# Fitting a minibinder to an N-acetyltransferase domain

The binder covers a surface made of the target's N-terminal strand, one face of a nearby helix and the C-terminal tail. The target is an N-acetyltransferase domain-containing protein from Gammaproteobacteria, and the binder has 93 residues. Nothing here rests on binding measurements: every structure and outcome is a computed prediction.

Target sequence: MHIRAYRDSDLPLLCQIFLRAVRETASRDYTPGQIAAWAQVDETRWRQKLADSIGLVAVVNSQPVGFITAIGTHIDLLFVSPDRARQGIGGALIEALCVQYPAQILTVDASITAKPCFTAHGFKVVAEQRVAARGEWFINYRMEKRVALR

Starting binder: SIEDVFEDAEKLFAFLLSQGMRLRKVEGEEEDYYEREADLTLPETGERVHVEVYAKKVDDEHFNLVLEVRDSDGETYFYNVRVRRSDLNLVED

Here is the predicted structure of the unmutated complex.
């Protein structure tokens, strides 16, 4: 497994990783109505957003299996294929991203599902938040990490 | 490509050890953080690459490493590996 920069040609596969991760992994922590509201992607909007992001893609056997993105110092997306769940890929993506932000504070609004991975990698909860999306309410956690100096 | 030469972190780490890699402590950190950078030539291809190694202590016997490799075209690759302290050559300043 290695991690590389996001490429525009990755987008369709990353969208599928996102949809599967929400439907198959996050479904343990959320209601079916919440999953239906969350598991939607607009490829045009995602392509535009990712063009303005730092994006990293985890690759196993030449196949993308997970990704992380940040807009400025705010982590926007972290998803791993359900086929590769619990193999340390999420943590590897976090650590590779952190290396690119020496002496800075990274933030994230972590889902219930993602919170343990961020906690294990040095992020601390600073607030519990309640947000609405497409007629459903979600709890997420604002978390922060001060990245080491290089 | 780097991906073809180093398909996993263990191969890359073994190569770096063969090159006599020594890690220096990063000053001012609360935790044991070590780093090194080097320009190396890949023996398989002759390509010049830039390597950065970041090592963070996770317990008395282990470090987590992030290995960053930049190829001659400017593409960057990251590898993660957990290693034993005994596998590292750590230098205090």
């Amino acid at each position: 497994m290695h991690i590389r920069a996001y490429r525009d040609s990755d987008l369709p596969l990353l969208c599928q990783i996102f949809l599967r991760a929400v439907r198959e992994t996050a479904s343990r922590d959320y209601t079916p109505g919440q999953i239906a509201a969350w598991a939607q992607v607009d490829e045009t909007r995602w392509r535009q957003k990712l063009a303005d992001s730092i994006g990293l893609v985890a690759v196993v056997n030449s196949q993308p299996v997970g990704f992380i993105t940040a807009i400025g110092t705010h982590i926007d997306l972290l998803f791993v294929s359900p086929d590769r769940a619990r193999q340390g890929i999420g943590g590897a993506l976090i650590e590779a991203l952190c290396v690119q932000y020496p002496a800075q504070i990274l933030t994230v609004d972590a889902s219930i599902t993602a919170k343990p991975c961020f906690t294990a990698h040095g992020f601390k909860v600073v607030a519990e938040q309640r947000v609405a999306a497409r007629g459903e309410w979600f709890i997420n956690y604002r978390m922060e990490k001060r990245v080491a100096l290089r | 490509s780097i991906e073809d030469v180093f398909e996993d972190a263990e191969k890359l780490f073994a190569f770096l050890l063969s090159q006599g890699m020594r890690l220096r402590k990063v000053e001012g950190e609360e935790e044991d953080y070590y780093e090194r950078e080097a320009d190396l030539t890949l023996p398989e291809t002759g390509e010049r690459v830039h390597v950065e190694v970041y090592a963070k202590k996770v317990d008395d016997e282990h470090f987590n490493l992030v290995l960053e490799v930049r190829d001659s075209d400017g593409e960057t690759y990251f590898y993660n590996v957990r290693v034993r302290r005994s596998d590292l050559n750590l230098v205090e300043d």

Each variant is built on the baseline, the best design so far, and compared with it. Mutations are always in the binder.

## 1. Proline in place of Phe78

Phe78 forms a backbone hydrogen bond with target Ile3 and lies against Ile3, Ala96, Val99 and Gln100. Is proline here predicted to improve or spoil binding?

It spoils it badly, and the baseline stays. The binder can no longer be placed reliably on the target. Proline lacks both an amide hydrogen and an aromatic ring, so it probably disrupts strand pairing and packing together.

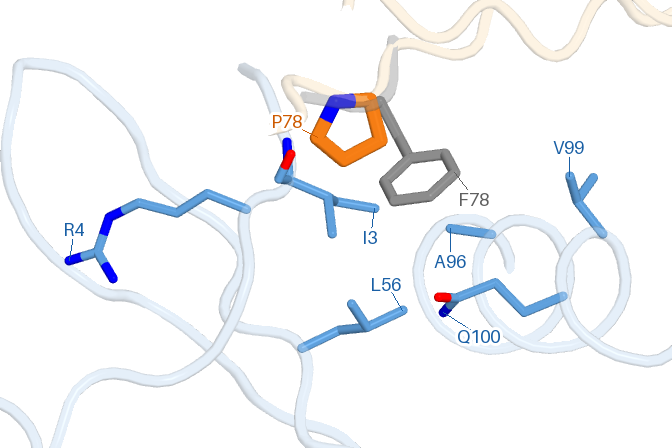
Proline (orange) in place of Phe78 (gray), laid onto the baseline pose, with target Ile3, Ala96, Val99 and Gln100 in blue. Here and below, any dashes link polar atoms that lie close in one sampled model; only those that persist from model to model count as bonds in the text.

## 2. Phenylalanine in place of Tyr79

Tyr79 rests against target His2. Does the binder have better predicted binding with phenylalanine here?

No, about the same, so tyrosine stays. The new ring still meets His2, suggesting that the hydroxyl adds little.

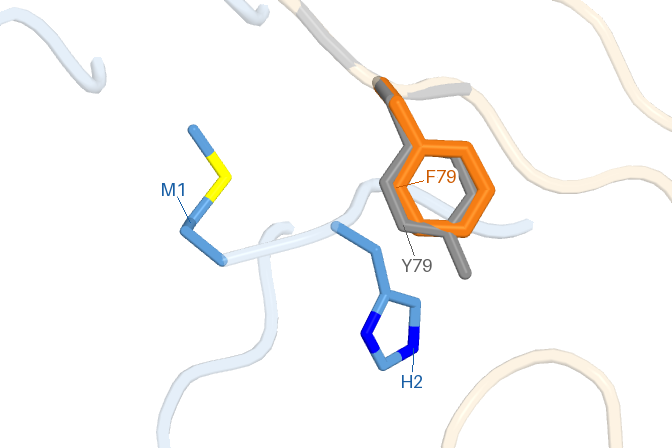
Phenylalanine in place of Tyr79, with target Met1 and His2.

## 3. Methionine in place of Glu3

Glu3, in a loop, touches target His2 and hydrogen-bonds to it. Would methionine be a gain or a loss for predicted binding?

A large loss, and glutamate is kept. No dependable binding arrangement emerges. Methionine cannot reproduce the carboxylate's hydrogen bond, which may help anchor this end of the binder.

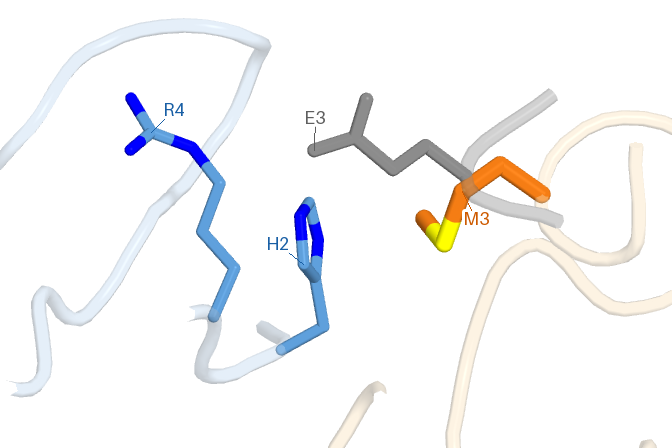
Methionine in place of Glu3, with target His2 and Arg4.

## 4. Arginine in place of Tyr77

Tyr77, on the binder's fifth strand, lies against target Arg4. Does arginine tend to improve or spoil modelled binding?

It seems to do neither, and the baseline stands. Arginine leans on target His2 instead, perhaps trading one modest contact for another.

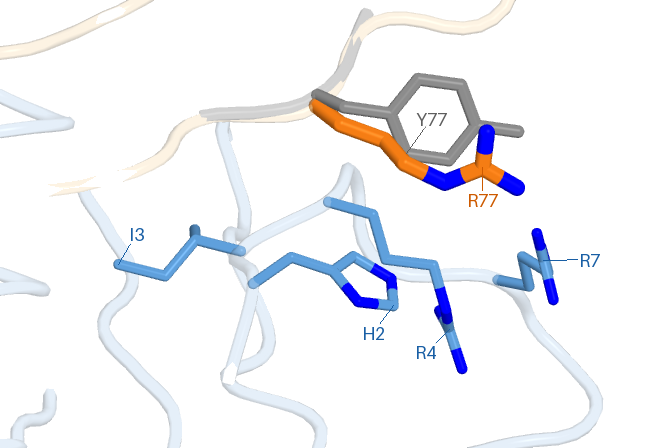
Arginine in place of Tyr77, with target His2, Ile3, Arg4 and Arg7.

## 5. Arginine in place of Lys56

The binder's Lys56, on its third strand, has no lasting contact with the target. Is binding expected to be better with arginine?

Yes, better, and this becomes the baseline. Arginine forms a salt bridge with target Glu95, though it also approaches the positive Lys145. Its longer reach and broad charged group probably secure a pairing that lysine misses.

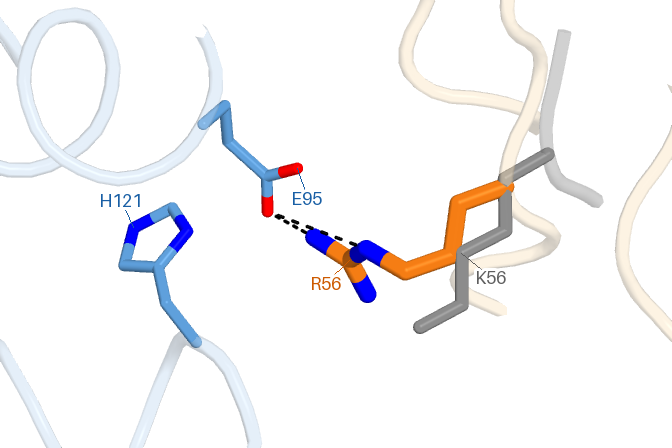
Arginine in place of Lys56, with target Glu95 and His121.

## 6. Tryptophan in place of Phe78

In this baseline, Phe78 pairs with the backbone of target Ile3 and nestles among Ile3, Leu56, Ala96, Val99 and Gln100. Would tryptophan be a predicted gain or loss?

A gain, and it is carried forward. The backbone bond survives, while the side chain picks up target Arg4 and gives up Val99. The larger ring likely fills the space between strand and helix more fully.

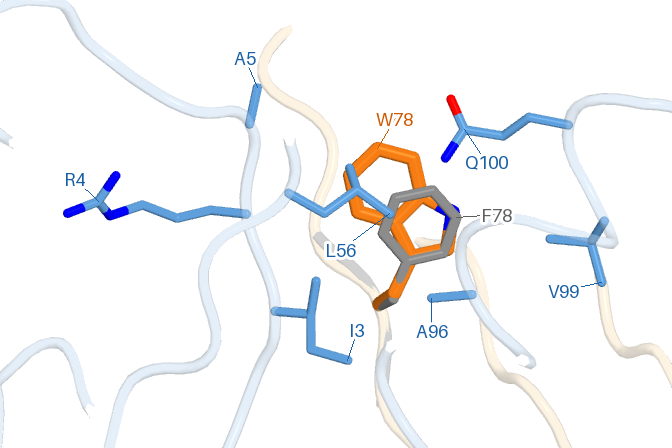
Tryptophan in place of Phe78, with target Ile3, Arg4, Leu56, Ala96, Val99 and Gln100.

## 7. Aspartate in place of Glu35, phenylalanine in place of Tyr77 and Asn80

Glu35 touches target Arg150, Tyr77 touches target His2 and Arg4, and Asn80 touches target Ala92. Do these mutations together improve or spoil computed binding?

They spoil it severely, and none is kept. Asp35 hardly reaches Arg150, Phe77 loses His2, and Phe80 spreads over target Ile3, Ala92, Glu95 and Ala96. Binder Glu75 gains a salt bridge with target Arg7, while binder Val26 leaves target Leu149. A looser hold on the tail or crowding at position 80 could be responsible, but no mutation can be singled out.

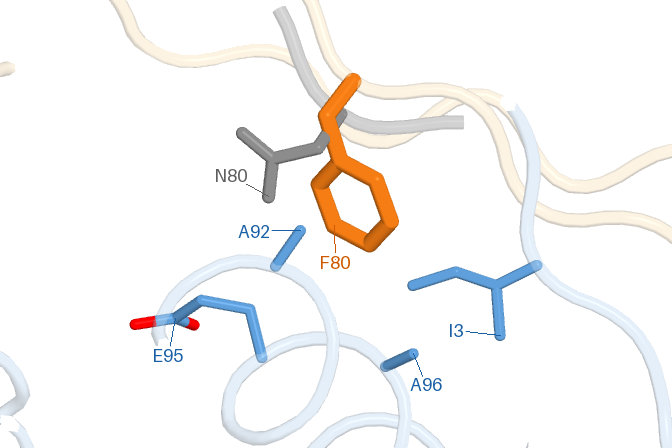
Phenylalanine in place of Asn80, with target Ile3, Ala92, Glu95 and Ala96.

## 8. Glutamine in place of Glu29

Glu29, in a loop, lies along target Ala148 and Leu149 and hydrogen-bonds to the latter's backbone. Is predicted binding better with glutamine?

No, about the same, so glutamate remains. Glutamine preserves these contacts, and binder Asn64 now meets target Glu95. The negative charge appears dispensable.

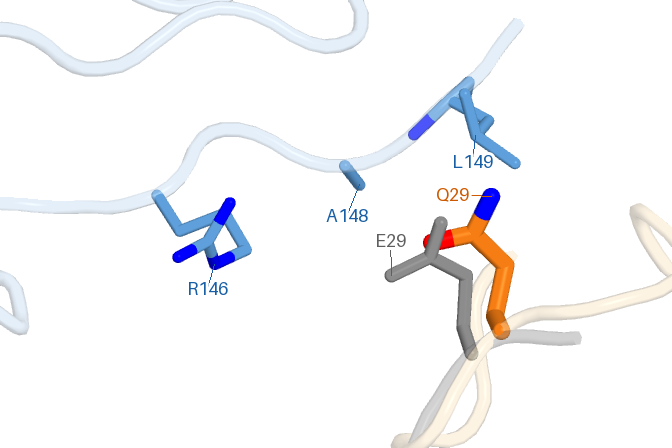
Glutamine in place of Glu29, with target Arg146, Ala148 and Leu149.

## 9. Asparagine in place of Asp8

Asp8 sits in a loop without consistently touching the target. Would asparagine be a gain or a loss for modelled binding?

Neither one, and the baseline is unchanged. Asparagine also stays clear of the target, which probably explains the indifference.

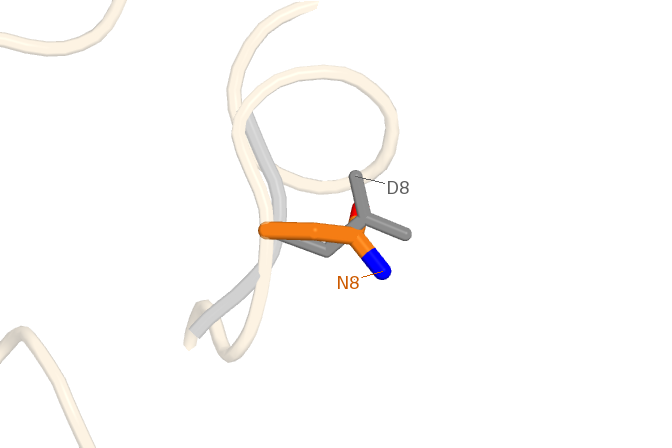
Asparagine in place of Asp8, with no target residue near enough to show.

## 10. Tyrosine in place of Trp78

Trp78 bonds to the backbone of target Ile3 and contacts Ile3, Arg4, Leu56, Ala96 and Gln100. Is tyrosine expected to improve or spoil binding?

It tends to spoil it, so tryptophan stays. Tyrosine keeps the backbone bond, touches target Val99 and hydrogen-bonds to Gln100, but loses Arg4. In this baseline, the added polar bond apparently does not make up for the smaller ring.

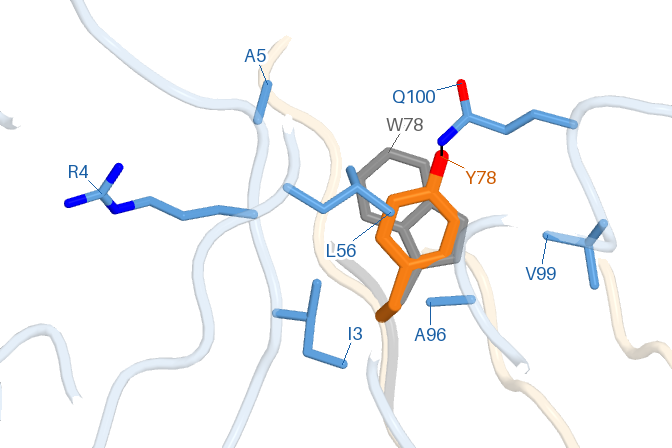
Tyrosine in place of Trp78, with target Ile3, Arg4, Leu56, Ala96, Val99 and Gln100.

## 11. Aspartate in place of Glu29

Glu29 touches target Ala148 and Leu149 and bonds to the Leu149 backbone. Does the binder have better computed binding with aspartate?

No, worse, and the mutation is dropped. Aspartate forms a salt bridge with target Arg146 but loses Ala148 and the backbone bond. Binder Tyr33 gains hydrogen bonds to the tail's backbone, while binder Val26, Glu35 and Tyr77 lose target Leu149, Arg150 and Arg4, respectively. The shorter side chain may draw the interface into a poorer arrangement.

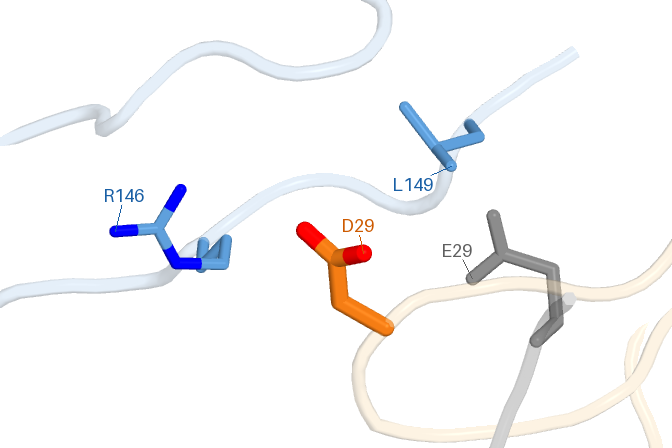
Aspartate in place of Glu29, with the old binder laid onto the new pose beside target Arg146 and Leu149.

## 12. Lysine in place of Glu7, leucine in place of Asn64, valine in place of Asn80

Glu7 shares a backbone hydrogen bond with target Met1, Asn64 grazes target Glu95, and Asn80 touches target Ala92. Would the combination be a predicted gain or loss?

A gain, and all three join the baseline. Lys7 keeps the backbone bond, Leu64 settles against Glu95, and Val80 still meets Ala92. Nonpolar side chains may fit the helix face better, and valine suits a strand, though the individual contributions are unresolved.

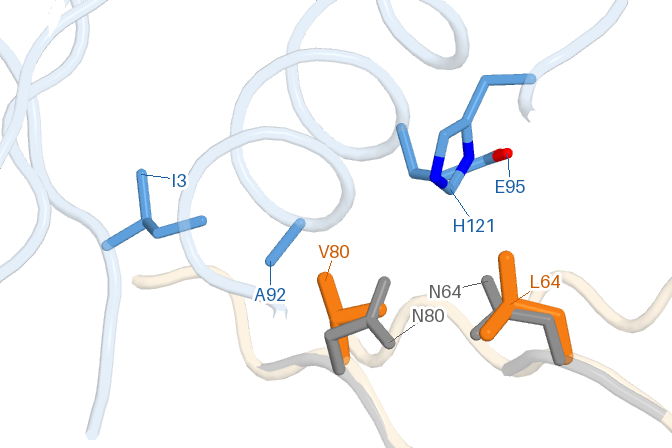
Valine in place of Asn80 and leucine in place of Asn64, with target Ile3, Ala92, Glu95 and His121.

## 13. Methionine in place of Tyr33

Tyr33, on the second strand, rests on target Ala148. Does methionine tend to improve or spoil predicted binding?

It seems to do neither, so tyrosine is retained. Methionine covers the same alanine, suggesting that this small contact needs no ring.

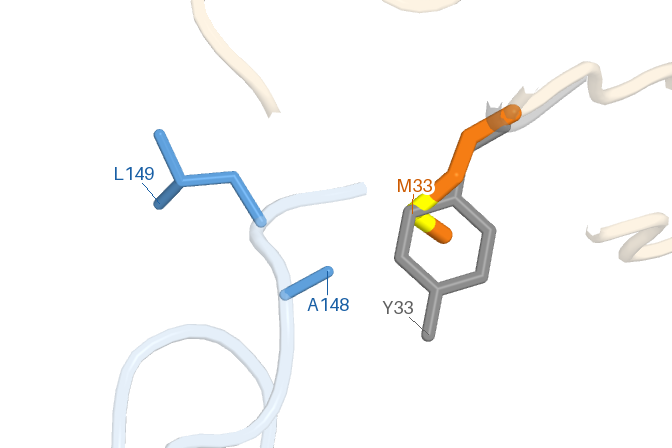
Methionine in place of Tyr33, with target Ala148 and Leu149.

## 14. Glutamine in place of Glu29, methionine in place of Tyr33, valine in place of Thr76

Glu29 now has a salt bridge with target Arg146 alongside its Ala148 and Leu149 contacts. Tyr33 meets target Ala148, and Thr76 skims target Ile3, Arg4 and Ala5. Is modelled binding better with all three mutations?

No, about the same, and the baseline holds. Gln29 loses the salt bridge and backbone hydrogen bond but still lies along Ala148 and Leu149. Met33 and Val76 keep their predecessors' contacts. Reach and packing may therefore matter more at position 29 than either polar bond.

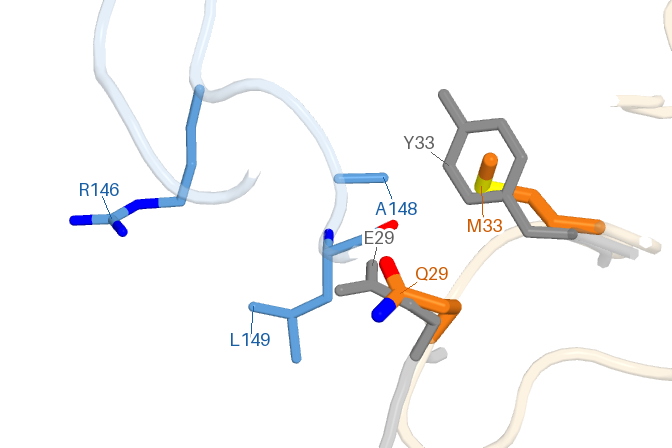
Glutamine in place of Glu29 and methionine in place of Tyr33, with target Arg146, Ala148 and Leu149.

## 15. Histidine in place of Tyr54, phenylalanine in place of Tyr77, tyrosine in place of Trp78

Tyr54 touches target Val99 and Arg150, hydrogen-bonding to the latter. Tyr77 meets target His2 and Arg4, and Trp78 sits between the target's strand and helix. Would this set be a gain or a loss for computed binding?

Neither one, and it is not adopted. His54 loses Arg150, Phe77 keeps both contacts, and Tyr78 trades target Arg4 for Val99 and a hydrogen bond to Gln100. Binder Glu75 gains a salt bridge with target Arg7. Tyr78 alone is a predicted loss in an earlier baseline, so something may compensate here, but the contacts do not settle what.

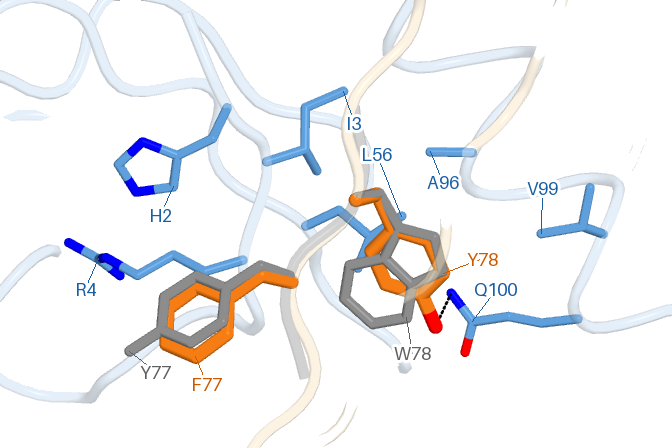
Tyrosine in place of Trp78 and phenylalanine in place of Tyr77, with target His2, Ile3, Arg4, Val99 and Gln100.

## What does this target want from a binder?

The best design is variant 12, predicted to bind far better than the start, with a confidently modelled interface. Its new residues are Lys7, Arg56, Leu64, Trp78 and Val80.

Final binder: SIEDVFKDAEKLFAFLLSQGMRLRKVEGEEEDYYEREADLTLPETGERVHVEVYARKVDDEHFLLVLEVRDSDGETYWYVVRVRRSDLNLVED

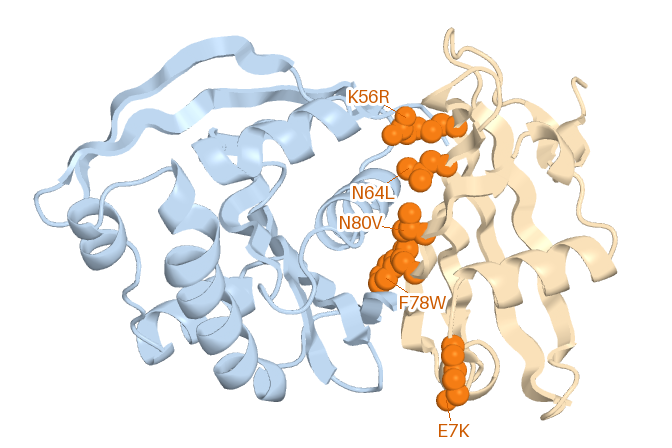
The final complex, with the target pale blue, the binder pale orange and the changed side chains as orange spheres.

The predictions favor a binder strand that pairs with target Ile3 and carries a large aromatic residue, preferably tryptophan, at position 78. They also favor glutamate at position 3 to hydrogen-bond with target His2, and arginine at 56 to pair with target Glu95. Leucine at 64 and valine at 80 suit the helix face, though their support comes only as a group with Lys7.

Along the target's tail, binder position 29 does best with the length of glutamate or glutamine. Positions 8, 33, 77 and 79 tolerate the single mutations tried. The predictions argue against proline at 78, methionine at 3, aspartate at 29, and the combination of Asp35, Phe77 and Phe80.